Scientist: The target is a plasmid stabilization protein from Campylobacterales: MLKVLFSKTATDNLISQALYIFEQTQSIELSDKYLDDMKEYIVTTLSEFPKAGRPSEELAPNTRKLVYQGYSIIYRIAEKQIEILTLYRENMPKMGV

The starting design is a 77-residue minibinder: SAEEFVEETKEEASENPNSVEAIYNFIRGKVEYMKGRGFSEEEIQEYEKEMAEIMKNNGLAEAAKKLIEAYEEIKAQ

Co-folded model of the target and the binder:
Amino acid sequence: MLKVLFSKTATDNLISQALYIFEQTQSIELSDKYLDDMKEYIVTTLSEFPKAGRPSEELAPNTRKLVYQGYSIIYRIAEKQIEILTLYRENMPKMGV
Amino acid sequence: SAEEFVEETKEEASENPNSVEAIYNFIRGKVEYMKGRGFSEEEIQEYEKEMAEIMKNNGLAEAAKKLIEAYEEIKAQ
Repeated sequence: MLKVLFSKTATDNLISQALYIFEQTQSIELSDKYLDDMKEYIVTTLSEFPKAGRPSEELAPNTRKLVYQGYSIIYRIAEKQIEILTLYRENMPKMGV
Repeated sequence: SAEEFVEETKEEASENPNSVEAIYNFIRGKVEYMKGRGFSEEEIQEYEKEMAEIMKNNGLAEAAKKLIEAYEEIKAQ
């Protein structure tokens, strides 16, 4: 079973979202649950199905994109591990209607 | 130690202005400390509300500064 490793950038992205949840809910317990649920989904899904995300060569060579609850998880399948490279919210406004 | 935590947070904020991990761990650590000392849920919720408002009103970098300043004031008592 492949290990799933989070880059410093991906870790900071996750924690930034947890802090956003904390800001909105005023509950560190809810923020921890969000953080744990997100990590568990990523690890469980990609350990079992490394190719669950679609190729994202437009972002960088040899990367894949997994989408979960409005977040994009950009990762790479290496020989002995899965590397989570960055994570961001999908629903950022790019254009008006 | 408390001094080591403050120094590490200052270093991370100075070298990486988005040191979110230090801020998050500080808040979580304080809540865990309060639970272990028998603070009421209301007291814990009041702390959480205060910290969330600092973050909302001041942004992340300024929240980190205020957390460090608050810690140093408590220590200086």

How does it sit?

Colleague: Its second and third helices lie against a mostly helical patch. Binder Tyr24 nestles among target Ile15, Ala18, Leu19, Ile28, Ser31 and Leu35 and hydrogen-bonds to Asp32, which also forms a salt bridge with binder Arg28. The third helix covers target Phe22, Glu23 and Gln26. The structures, and whether each change strengthens, weakens or maintains binding, are computed rather than measured.

Scientist: What does lysine in place of binder Glu41 do?

Colleague: It is predicted to be harmless, with no gain, so the parent sequence stays. Neither side chain steadily contacts the target from this third-helix position.

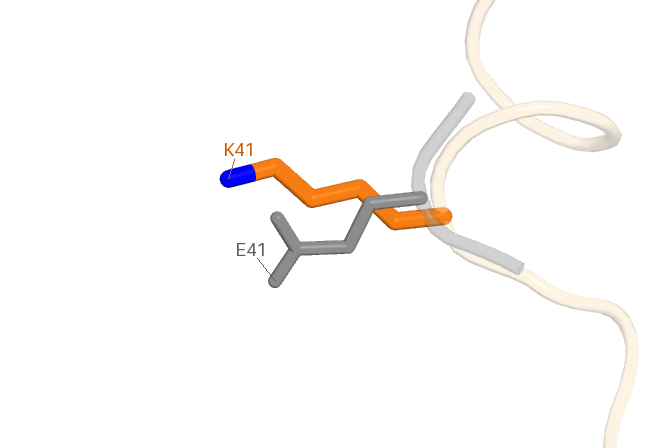
Lysine (orange) in place of binder Glu41 (gray), with no target residue (blue in other close-ups) near enough to draw. The close-ups each come from a single predicted structure, whose polar contacts are dashed; the description keeps to bonds found in a majority of the models.

Scientist: And glycine in place of binder Asn57?

Colleague: That is computed to be favorable and joins the parent sequence. Neither residue engages the target from this third-helix site, so the effect is presumably indirect. Binder Tyr24 gains a hydrogen bond to target Ser31, binder Met55 trades target Phe22 for Glu23, and binder Lys56 loses its backbone hydrogen bond to that glutamate.

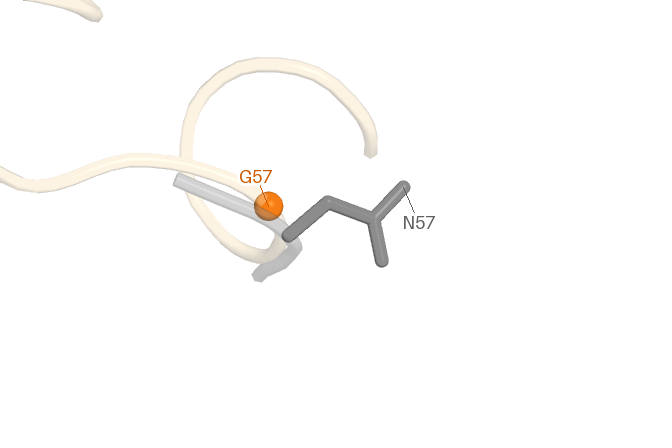
Glycine in place of binder Asn57, with no target residue nearby.

Scientist: What about aspartate in place of binder Ser19?

Colleague: The calculation favors it, and it is kept. The serine, in a loop, has no lasting target contact, whereas aspartate forms a salt bridge with target Lys8. That attraction apparently outweighs repulsion from nearby target Asp12.

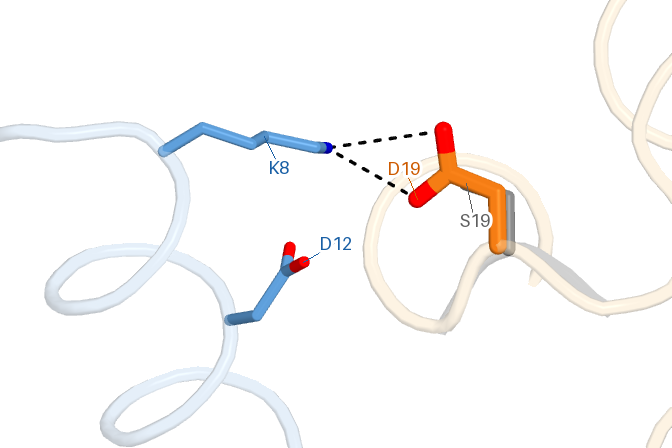
Aspartate in place of binder Ser19, with target Lys8 and Asp12.

Scientist: How does tyrosine in place of binder Ala52 fare?

Colleague: It is predicted to be very damaging. This third-helix alanine fits against target Phe22 and Gln26, while tyrosine touches only Glu23. Binder Met51 also loses target Phe22, and binder Met55 loses target Leu19 and Glu23. The ring probably needs more room than this close approach allows.

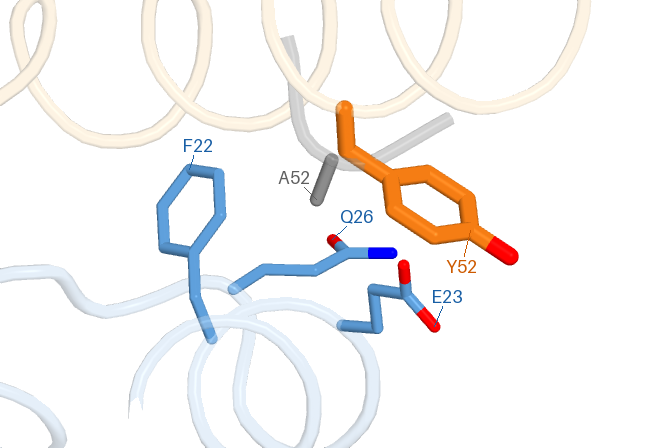
Tyrosine in place of binder Ala52, with target Phe22, Glu23 and Gln26.

Scientist: Suppose the binder has valine in place of Ile23 and alanine in place of Gly36?

Colleague: The pair is predicted to be advantageous, and both carry forward. Neither second-helix position has a steady target contact before or after. Binder Val20 loses target Leu19 and binder Ile27 loses target Ile28, which hardly explains a gain. Alanine generally stabilizes helices better than glycine, but neither substitution can be credited alone.

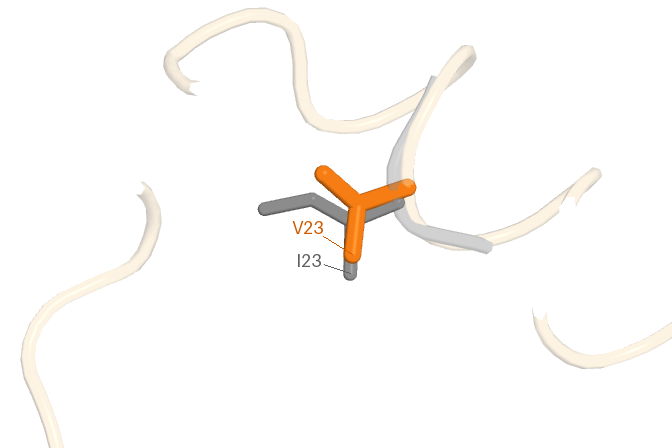
Valine in place of binder Ile23, with no target residue nearby.

Scientist: What happens with leucine in place of binder Tyr24?

Colleague: This candidate is strongly disfavored by the calculation. Of tyrosine's broad footprint, leucine keeps only target Ala18 and Leu19, and the hydrogen bonds to target Ser31 and Asp32 disappear. Binder Asp19 loses its salt bridge too. Hydrophobicity alone seems insufficient without the ring's reach and its hydroxyl.

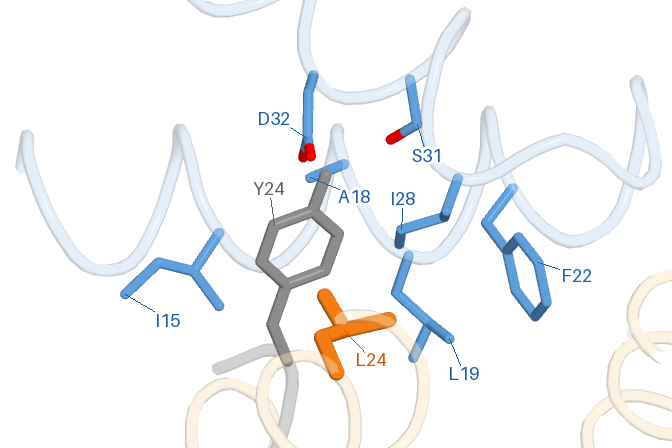
Leucine in place of binder Tyr24, with target residues including Ala18, Leu19, Ser31 and Asp32.

Scientist: And serine in place of binder Ala76?

Colleague: It is predicted to be tolerated, without benefit, so alanine stays. Both residues sit in the fourth helix without engaging the target.

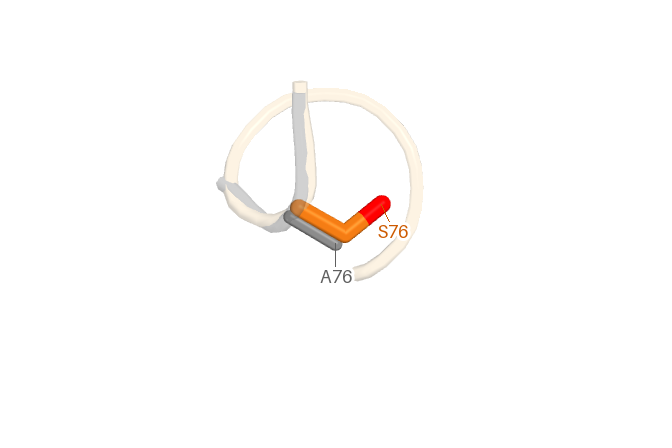
Serine in place of binder Ala76, with no target residue nearby.

Scientist: What of a binder with glutamine in place of Arg28 and asparagine in place of Lys56?

Colleague: Together they are computed to be highly unfavorable, and the binder cannot be placed reliably. In the parent sequence, Arg28 rests on target Ile28 and pairs with Asp32, while binder Lys56 lies against target Glu23. Removing positive charges beside acidic residues plausibly hurts, though the two effects cannot be separated.

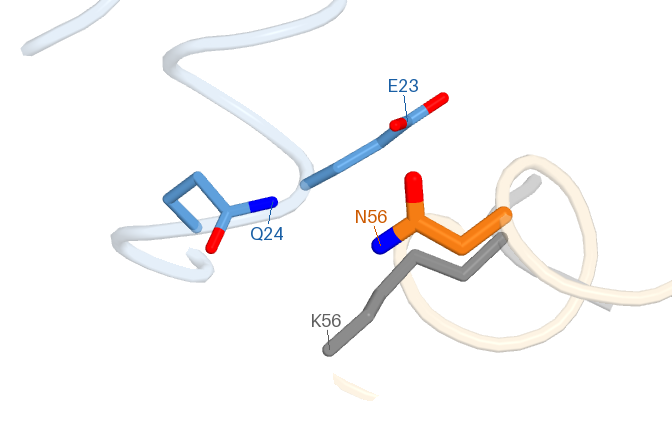
Asparagine in place of binder Lys56, overlaid on the parent pose, with target Glu23 and Gln24.

Scientist: How about arginine in place of binder Tyr24?

Colleague: That is predicted to be very harmful, leaving no dependable bound arrangement. Arginine offers length and hydrogen bonding, but its flexible, charged side chain probably suits the target's Ile15, Leu19 and Leu35 much less than an aromatic ring does.

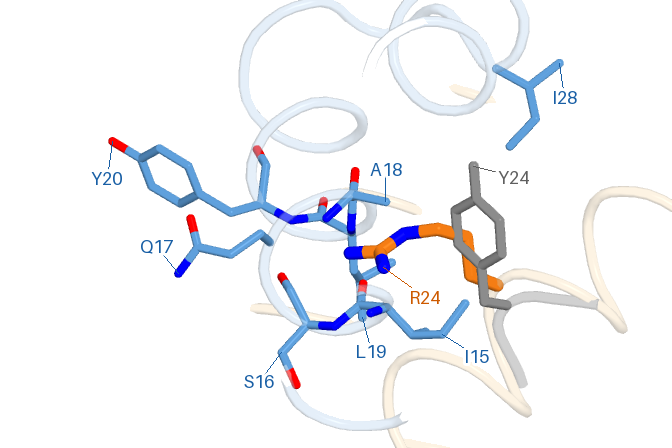
Arginine in place of binder Tyr24, overlaid on the parent pose, with target residues including Ile15, Ala18, Leu19 and Ile28.

Scientist: What does lysine in place of Glu41 do in the current parent sequence?

Colleague: Again it is computed to be neutral and is not adopted. With either charge, the position has no persistent target partner.

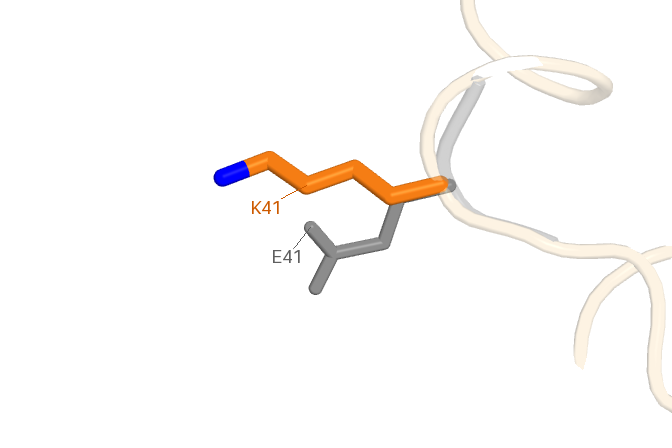
Lysine in place of binder Glu41, with no target residue nearby.

Scientist: And methionine in place of binder Val31, with asparagine in place of binder Lys56?

Colleague: The calculation strongly disfavors this candidate. Valine, in the second helix, sits against target Ile28, which methionine only grazes, and asparagine gives up lysine's contact with target Glu23. The binder shifts, and its Asp19 and Glu21 lose the salt bridges to target Lys8 that both make in the parent sequence. Asparagine at 56 is a shared suspect with the earlier pair, but neither candidate isolates it.

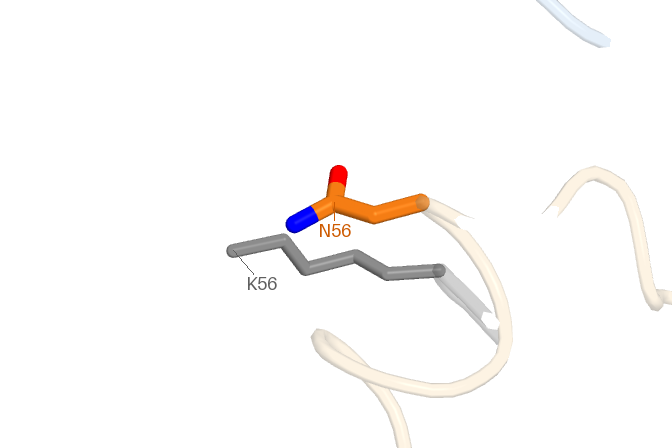
Asparagine in place of binder Lys56, with the old binder overlaid on the new pose and no target residue nearby.

Scientist: What if the binder combines leucine in place of Tyr24 with threonine in place of Ala52?

Colleague: The combination is predicted to be severely damaging, and its position on the target is uncertain. Leucine alone already sacrifices much of tyrosine's footprint. Branched threonine might crowd target Phe22, Glu23 and Gln26, where alanine fits, but its share is unknown.

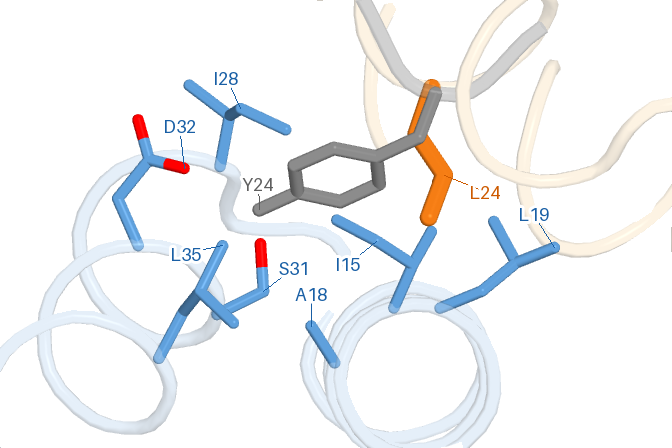
Leucine in place of binder Tyr24, overlaid on the parent pose, with target residues including Ile15, Leu19, Asp32 and Leu35.

Scientist: How does glutamine in place of binder Asp19 do?

Colleague: It is computed to be very unfavorable, with no trustworthy placement. A neutral amide cannot reproduce the salt bridge to target Lys8. That may be only part of the reason, since the starting design docks with neutral serine here.

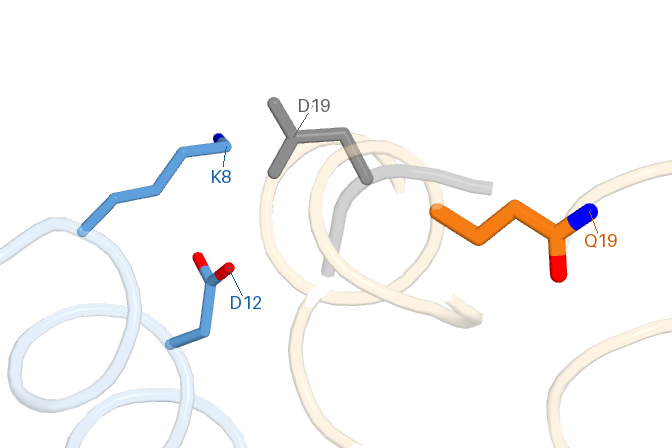
Glutamine in place of binder Asp19, with target Lys8 and Asp12.

Scientist: And arginine in place of binder Asp19?

Colleague: This is predicted to be highly harmful, and no clear binding mode emerges. Arginine could in principle pair with target Asp12, but it replaces the partner of target Lys8 with a like charge. A short acidic side chain seems to suit this loop best.

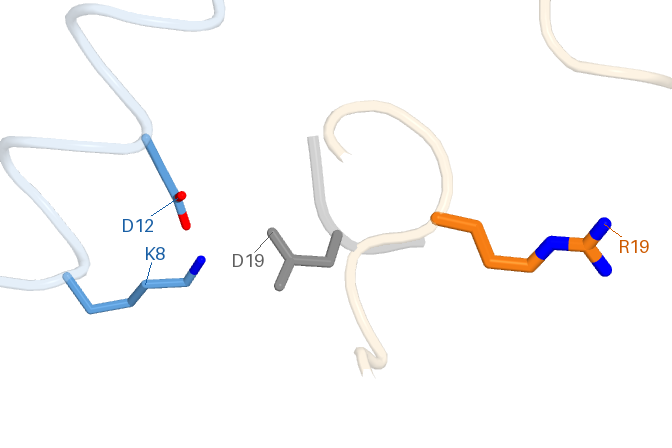
Arginine in place of binder Asp19, overlaid on the parent pose, with target Lys8 and Asp12.

Scientist: What about aspartate in place of binder Glu21, with methionine in place of binder Ala52?

Colleague: They are heavily disfavored by the calculation, and the complex is too uncertain to read new contacts from. Glu21, in the second helix, reaches target Lys8, Thr11 and Ile15. Aspartate may fall short, and methionine may be too bulky beside target Phe22. Either or both could be responsible.

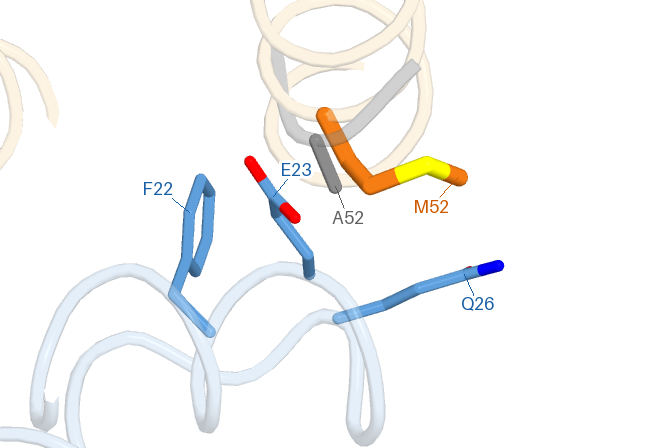
Methionine in place of binder Ala52, with target Phe22, Glu23 and Gln26.

Scientist: And histidine in place of binder Val20?

Colleague: It is computed to be unfavorable, so valine stays. From the second helix, valine touches target Asp12 and Ile15. Histidine hydrogen-bonds to Asp12 and meets target Ile15, Ser16 and Leu19. Some packing is gained elsewhere, but binder Glu21 loses its salt bridge to target Lys8 and binder Met55 loses target Leu19, which may outweigh the gains.

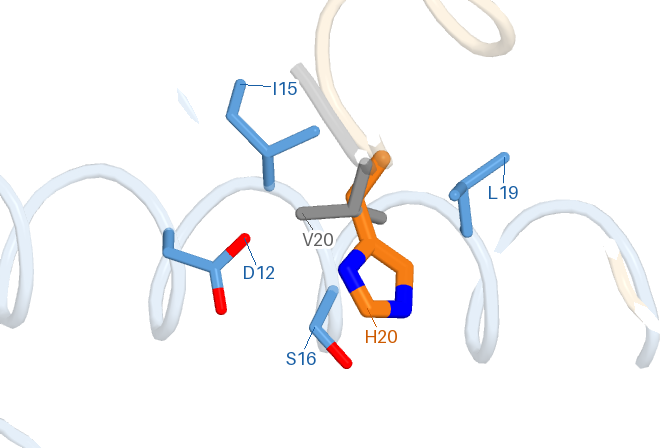
Histidine in place of binder Val20, with target Asp12, Ile15, Ser16 and Leu19.

Scientist: Which design comes out best?

Colleague: The one carrying Asp19, Val23, Ala36 and Gly57. It is computed to be far more favorable than the start, with a confidently predicted interface: SAEEFVEETKEEASENPNDVEAVYNFIRGKVEYMKARGFSEEEIQEYEKEMAEIMKGNGLAEAAKKLIEAYEEIKAQ

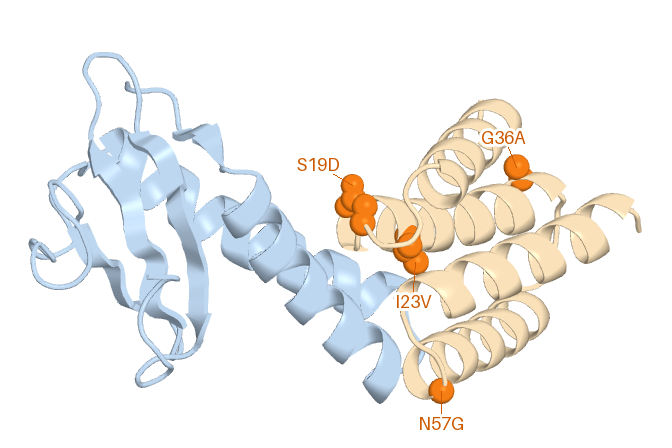
The final complex, with the target pale blue, the binder pale orange and side chains that differ from the start as orange spheres.

Scientist: So what does this target want from a binder?

Colleague: The predictions favor tyrosine at binder position 24, spanning the hydrophobic patch and hydrogen-bonding to target Ser31 and Asp32. They favor aspartate at 19 facing target Lys8, compact valine at 20, and small alanine at 52 against target Phe22.

The best design also keeps Glu21 by target Lys8, Arg28 by target Asp32, Val31 on target Ile28 and Lys56 on target Glu23, although their support comes only from paired substitutions. Binder positions 41 and 76 appear permissive. The predictions argue against leucine or arginine at 24, glutamine or arginine at 19, histidine at 20, and bulk at 52.